Target, citrate lyase acyl carrier protein from Cetobacterium: MEIKVKAVAGTLESSDIYIILEPNTNGIELEMESVVMGQYGEDVKRVILESLEELGVTSAKIFVNDKGAIEPVIKSRIQTVVTRAAQQKFTWK

Starting antibody Fv, numbered sequentially along each chain: VH: QVQLVQSGAEVKKPGASVKVSCKAFGYSFADHLIHWVRQAPGQGLEWVGWILAGSDMTNYAQKFQGRVTMTRDTSISTAYMELSRLRSDDTAVYYCARLDYEDNTFDIWGQGTMVTVSS VL: DIQMTQSPSSVSASVGDRVTIACRASESIRSSLNWYQQRPGKAPQLLIYAASKLQSGVPSRFSGSGSGTDFTLTINSLQPEDFATYYCQQGLIFKETFGGGTKLEIK

In silico complex, binder last:
Amino acid sequence: MEIKVKAVAGTLESSDIYIILEPNTNGIELEMESVVMGQYGEDVKRVILESLEELGVTSAKIFVNDKGAIEPVIKSRIQTVVTRAAQQKFTWK
Amino acid sequence: QVQLVQSGAEVKKPGASVKVSCKAFGYSFADHLIHWVRQAPGQGLEWVGWILAGSDMTNYAQKFQGRVTMTRDTSISTAYMELSRLRSDDTAVYYCARLDYEDNTFDIWGQGTMVTVSS
Amino acid sequence: DIQMTQSPSSVSASVGDRVTIACRASESIRSSLNWYQQRPGKAPQLLIYAASKLQSGVPSRFSGSGSGTDFTLTINSLQPEDFATYYCQQGLIFKETFGGGTKLEIK
């Protein structure tokens, strides 16, 4: 999925993750802060990168402020921000 | 009503520092980027940087790296921009502005703070 | 970084005239181009977003067009309140950049 414009998703509340995403020409650039950086920072980073790969995002600049989000929350916020930044519309019945 | 209210005009000497405040009303302050933009007399708009208002996360224009510090106090919904080692060419009106995520626009601007740097 | 070049830097015109202002981005910004109006002594106000969409409350005499790198703001039938400075701004990335501005003066 091609990133076409800057977008954000999530909140800075406990157990959530705030994601700032914008177009980039040079692959994935990730800057991350996390309240669990020492213990789970690599796991949070892995889930972010896996979620981007699953959505076919090959180039973007990403800023992340994680307040202790679990994996399903991280995946949901990444999907939301990528959908917004790719200017794709989700339609549900 | 949604608005940003800035601190009053400042007169400084070269080499000093200035700290401008920007108080938010009527919206969820913590979840928005606050951008700072300046305008020298008779000149155009120049982006200084942004802060994620609920955190310490910032991004500064390269021109201001090392001289600008953006902070906030979420308990009073206020963002701050501090510029150090002032020069006469830092004389400008300094604006704060909220980024609207729906349209990626600056929909709300503060009234501006005139900073004059003179000997 | 994305550089925004705006022309002309100033224009003199009369009430009722049609004015066109150009903005060029140093690389494609798709349709992520905003226009602001600034009256003397006031903060900028949003006029047009996404290249061509009018902000609520903006008169229909204002229009925007373009995509990619070349964009235009057009004001049909100038009114006295339209004498101001106009800025384009790219909204593609969070490193915000503005054009140099176009000052519209009464002739």

All structures and binding outcomes here come from computed predictions, not measurements.

## Step 1: VH 104 and VL 92

Benchmarked against the starting baseline, a variant with N to D at VH position 104 and L to G at VL position 92 ranks far lower for predicted binding. In the baseline, VH N104 in CDR-H3 and the backbone of VL L92 in CDR-L3 both hydrogen-bond to the backbone of target K6, and the leucine lies against target P23. The variant cannot be placed reliably on the target. Added charge, lost packing or a looser loop could each be responsible, and neither substitution is kept.

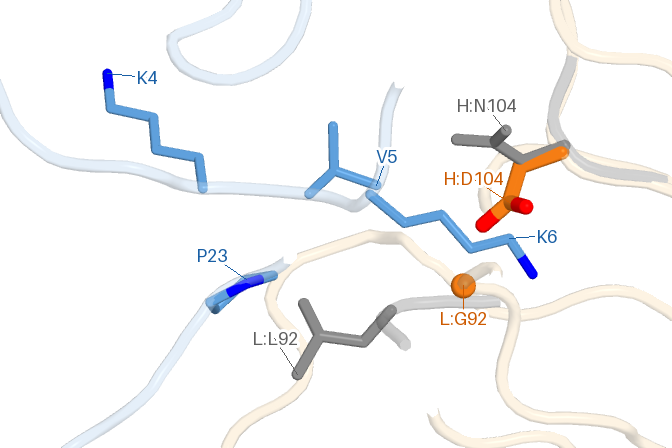
VH N to D at 104 and VL L to G at 92, overlaid on the earlier pose, with old side chains gray, new ones orange and target K4, V5, K6 and P23 blue. Each close-up shows one of several predicted models, with close polar atoms joined by dashes; the text counts only contacts that most of the models share.

## Step 2: VL 30

After R to Y at VL position 30, the modelled interface is plausibly much less stable. This CDR-L1 arginine forms a salt bridge with target E2 and rests against target K4. Losing the charge pair may matter, but the variant yields no trustworthy pose to inspect. The baseline stands.

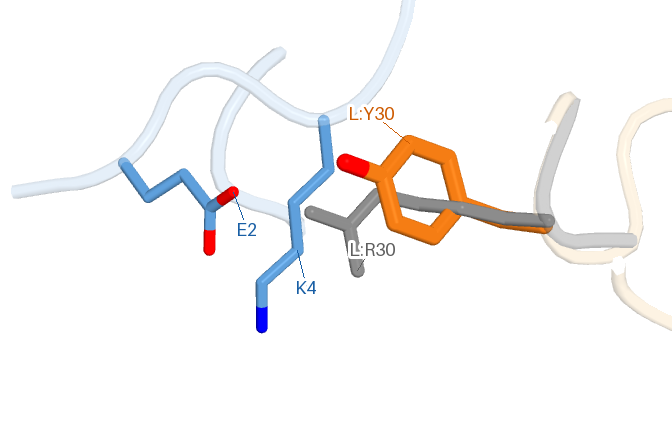
VL R to Y at 30, overlaid on the earlier pose beside target E2 and K4.

## Step 3: VL 30 and VL 92

With R to Y at VL position 30 and L to K at VL position 92, predicted binding improves. VL Y30 hydrogen-bonds to target E2 and still touches target K4. VL K92 retains the leucine's contacts with target K6 and P23, while VH Y101 loses a hydrogen bond to target Y18.

Only the lysine separates this variant from step 2, so it makes the difference alongside VL Y30. Its contacts do not show why, though a positive charge may suit the vicinity of target E22. Both substitutions enter the baseline.

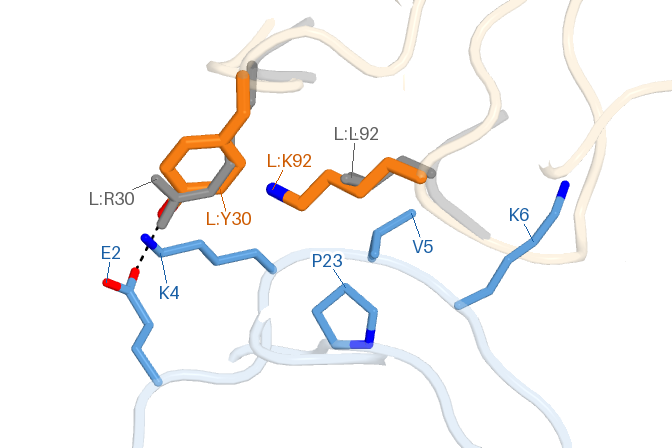
VL R to Y at 30 and L to K at 92, with target E2, K4, K6 and P23.

## Step 4: VH 99

For L to I at VH position 99, predicted affinity is essentially unaltered. The CDR-H3 leucine sits against target K6, which isoleucine only grazes. VH Y101 regains its bond to target Y18, and VL F94 loses its packing against target E22. These small shifts may cancel, and leucine stays.

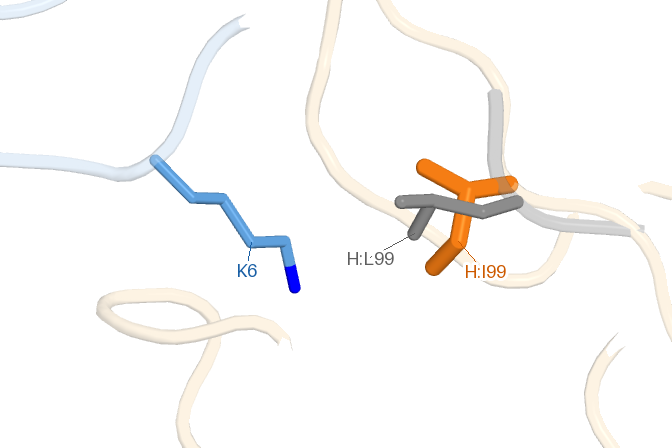
VH L to I at 99, beside target K6.

## Step 5: VL 91 and VL 93

Following G to S at VL position 91 and I to H at VL position 93, the target is expected to be bound about as well as by the baseline. Serine, like glycine, hardly reaches target V5 and K6. Histidine trades packing against target E22 for a hydrogen bond, keeping the contacts with target K6 and P23. The polar exchange brings no apparent advantage, and neither substitution carries forward.

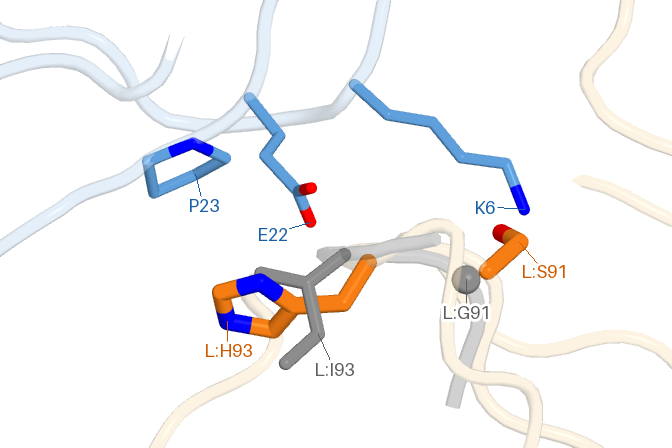
VL G to S at 91 and I to H at 93, with target K6, E22 and P23.

## Step 6: VH 101

Substituting Y to N at VH position 101 largely spares predicted affinity. Both side chains contact target V8, suggesting that a large ring is dispensable at this CDR-H3 position in the current baseline. Tyrosine remains.

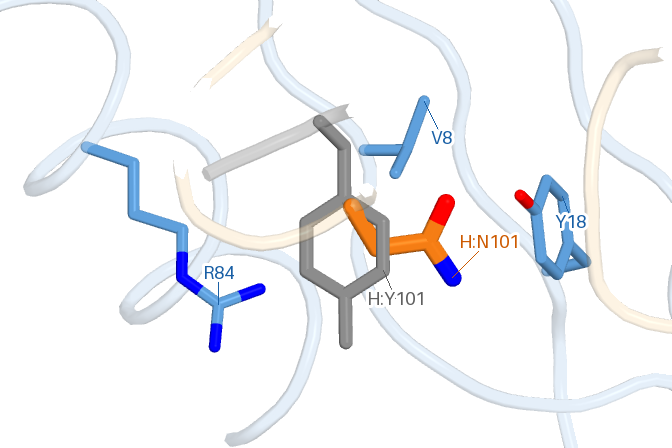
VH Y to N at 101, with target V8, Y18 and R84.

## Step 7: VH 56 and VL 96

Compared with the baseline, a variant with D to G at VH position 56 and E to F at VL position 96 ranks far lower for predicted binding. Removing VH D56 from CDR-H2 might ease repulsion from target E33, but replacing VL E96 removes a salt bridge to target K6. Leaving that lysine without its countercharge is a plausible cause, although the substitutions are not separated and no dependable pose emerges. Both are dropped.

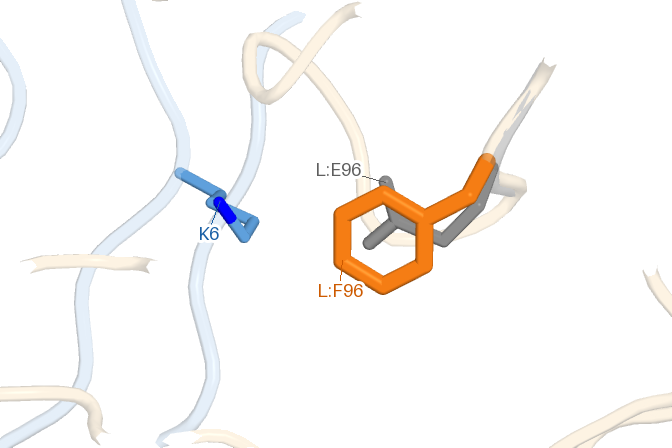
VL E to F at 96, beside target K6.

## Step 8: VH 56 and VL 92

After D to S at VH position 56 and K to L at VL position 92, the interface is predicted to be much less stable. The variant has no reliable placement, so any relief of repulsion near target E33 cannot be judged. It recreates the pairing of VL Y30 and L92 from step 2, which casts suspicion on the leucine without clearing the serine. Neither is adopted.

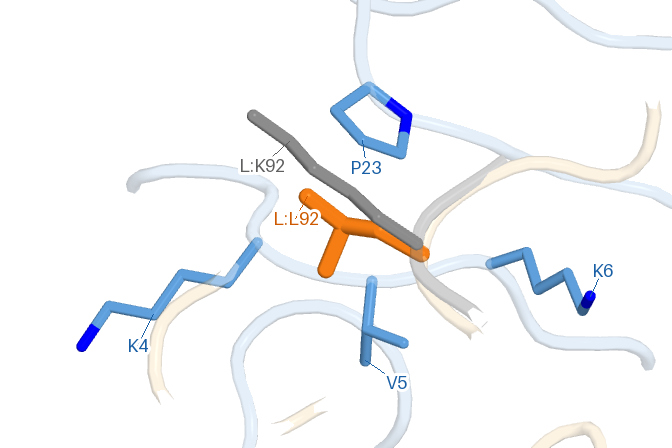
VL K to L at 92, overlaid on the earlier pose with target K4, V5, K6 and P23.

## Step 9: VH 54 and VL 93

With G to Q at VH position 54 and I to F at VL position 93, predicted binding suffers badly. The CDR-H2 glutamine presses against target L12, which glycine only brushes, and VH D31 in CDR-H1 loses its hydrogen bond to that residue's backbone. VL F93 keeps contact with target K6 and P23 but not E22. Extra bulk may disturb the fit around target L12, though this step alone cannot assign the loss. The baseline is retained.

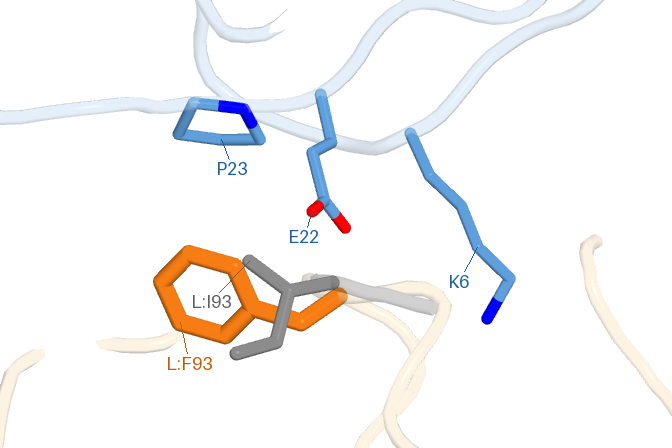
VL I to F at 93, with target K6, E22 and P23.

## Step 10: VH 104

For N to E at VH position 104, computed affinity stays in the same range. Glutamate lies along target K6 and A7, hydrogen-bonding to the backbone of target V8 instead of K6. VH Y101 gains packing against target A9 and Y18 and a bond to the backbone of target G10. The cost of partly burying a charge may offset these gains, and the substitution is not kept.

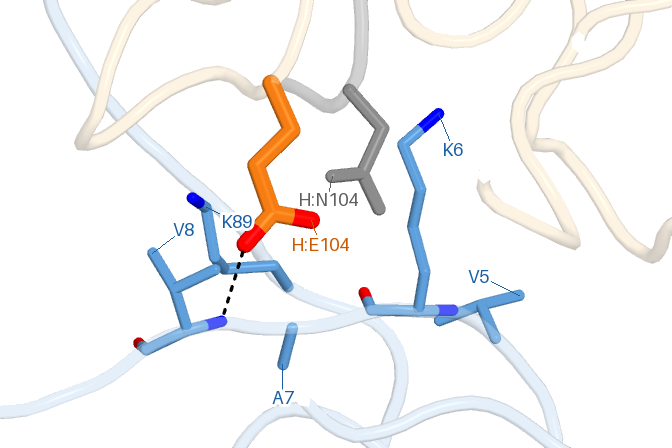
VH N to E at 104, with target V5, K6, A7, V8 and K89.

## Step 11: VH 50

Following W to L at VH position 50, the model has the target bound about as well as before. The CDR-H2 tryptophan covers target I20 and F63, whereas the smaller leucine makes no consistent contact. The backbone of VL G91 gains a hydrogen bond to target K6. That bond may compensate, or the ring may contribute less than its size suggests. Tryptophan stays.

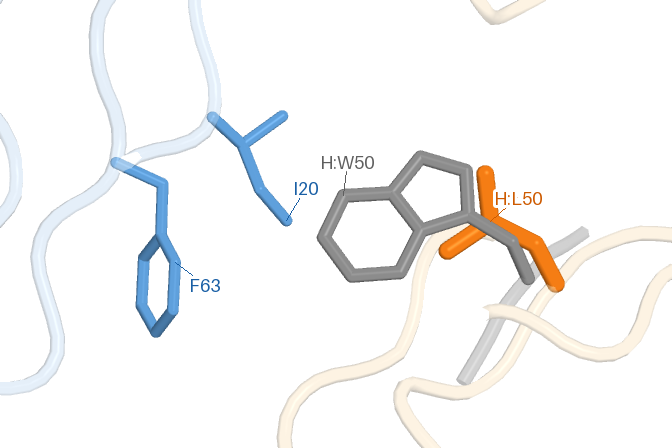
VH W to L at 50, with target I20 and F63.

## Step 12: VL 93

Substituting I to G at VL position 93 leaves predicted affinity roughly intact. Packing against target E22 and P23 disappears, but the backbone hydrogen bond to target K6 survives, and VL G91 adds another. The side chain therefore seems to contribute little. The baseline keeps isoleucine.

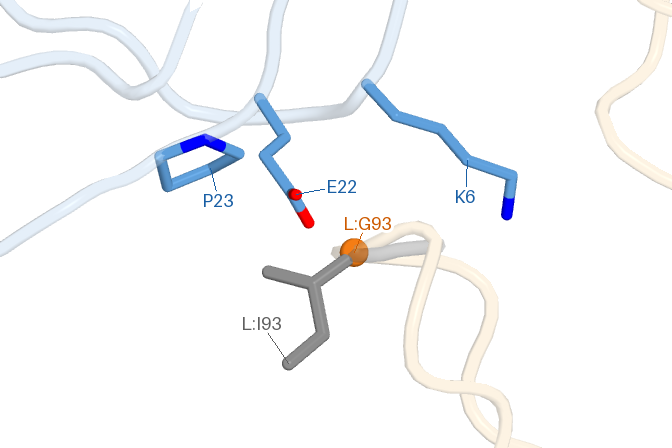
VL I to G at 93, with target K6, E22 and P23.

## Step 13: VH 59

Set against the baseline, N to A at VH position 59 ranks about equally for predicted binding. This CDR-H2 asparagine only skims target K61 and F63, and alanine has no persistent contact, so there is probably little to lose. Asparagine is retained.

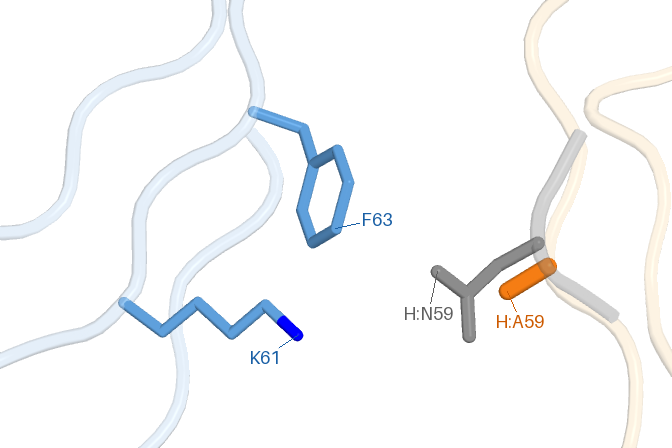
VH N to A at 59, with target K61 and F63.

## Step 14: VL 93

After I to T at VL position 93, the modelled interface is plausibly as stable as before. Threonine makes only glancing contact with target K6, E22 and P23. The backbone of VL G91 picks up a bond to target K6, perhaps replacing the one lost at VL 93. The baseline does not change.

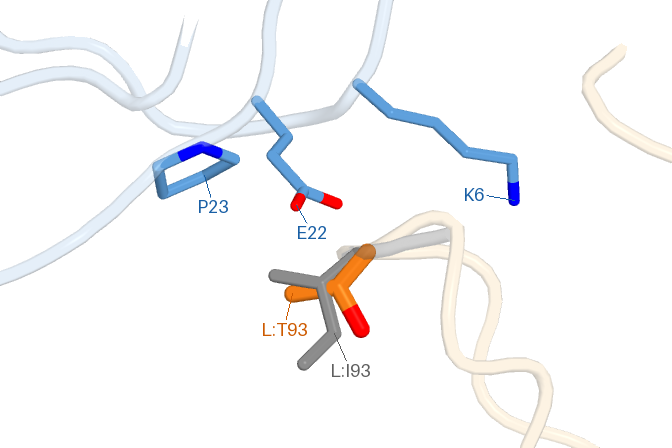
VL I to T at 93, with target K6, E22 and P23.

## Step 15: VL 93

With I to F at VL position 93 alone, predicted binding is essentially unaffected. Phenylalanine keeps the backbone bond to target K6 and the packing against target P23, giving up target E22. Its tolerance here suggests that the loss in step 9 comes from VH Q54, alone or in combination with it. Isoleucine remains.

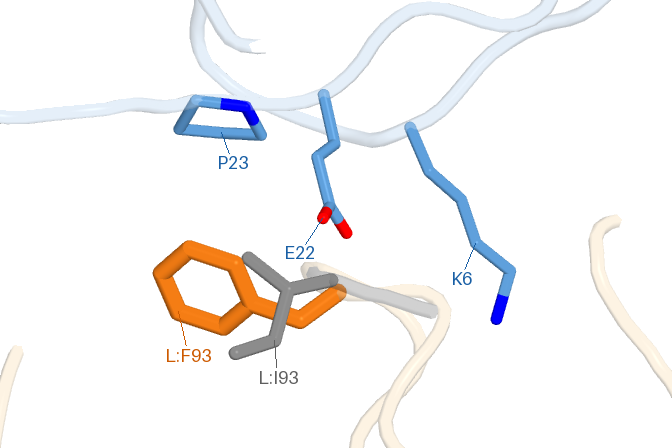
VL I to F at 93, beside target K6, E22 and P23.

## Step 16: VH 104

Substituting N to L at VH position 104 boosts predicted affinity. Leucine gives up the hydrogen bond to the backbone of target K6 and lies across target K6, A7 and V8. VH Y101 gains packing against target Y18 and a bond to the backbone of target G10, and VH N59 settles against target F63. VL Y30 loses its bond to target E2.

Glutamate reaches the same stretch in step 10 without benefit, so a nonpolar side chain plausibly suits this largely aliphatic patch better. Leucine joins the baseline.

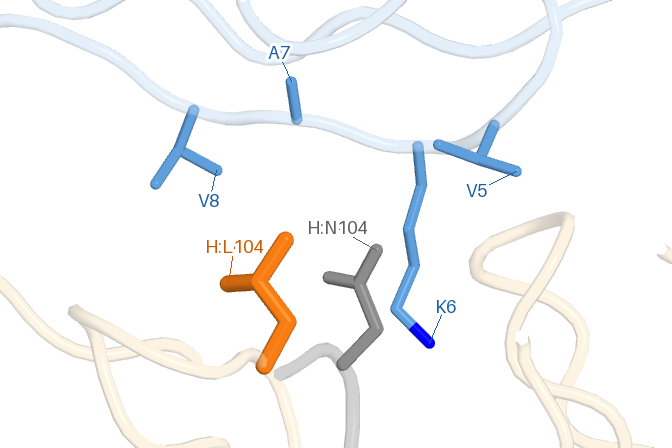
VH N to L at 104, with target V5, K6, A7 and V8.

## Final design

The best design carries R to Y at VL 30, L to K at VL 92 and N to L at VH 104, and ranks far above the start for predicted binding.

Its sequence: VH: QVQLVQSGAEVKKPGASVKVSCKAFGYSFADHLIHWVRQAPGQGLEWVGWILAGSDMTNYAQKFQGRVTMTRDTSISTAYMELSRLRSDDTAVYYCARLDYEDLTFDIWGQGTMVTVSS VL: DIQMTQSPSSVSASVGDRVTIACRASESIYSSLNWYQQRPGKAPQLLIYAASKLQSGVPSRFSGSGSGTDFTLTINSLQPEDFATYYCQQGKIFKETFGGGTKLEIK

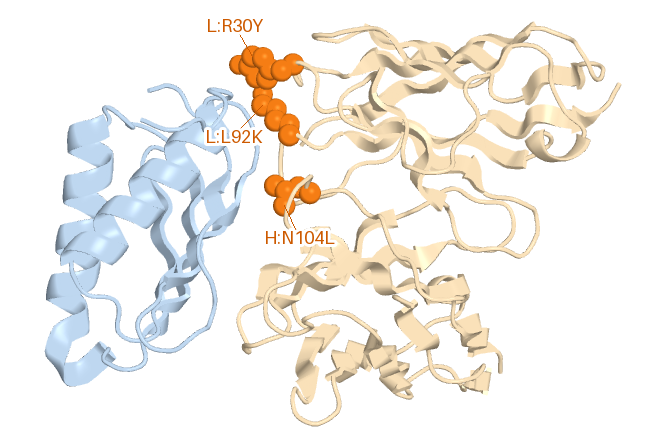
The final complex, with the target pale blue, the binder pale orange and side chains that differ from the start as orange spheres.

## What the target wants

The predictions favor a binder that surrounds target K6, with an acidic side chain at VL 96, backbone hydrogen bonds from CDR-L3 and leucine at VH 104. Tyrosine at VL 30 is favored when paired with lysine at VL 92.

In the final model, VL F94 spans target K6, V8, I20 and E22, VH D31 and L52 engage target L12 and Y18, and VH M57 meets target E33, F63 and V64. These positions are never varied, so their preferences remain untested. VL 93 accepts diverse side chains, and VH 50, 59, 99 and 101 each tolerate the one replacement tried.

The predictions disfavor VL Y30 paired with L92. On the weaker evidence of paired substitutions, they also caution against bulk at VH 54, removing the acid at VL 96 or VH 56, and combining VH D104 with VL G92.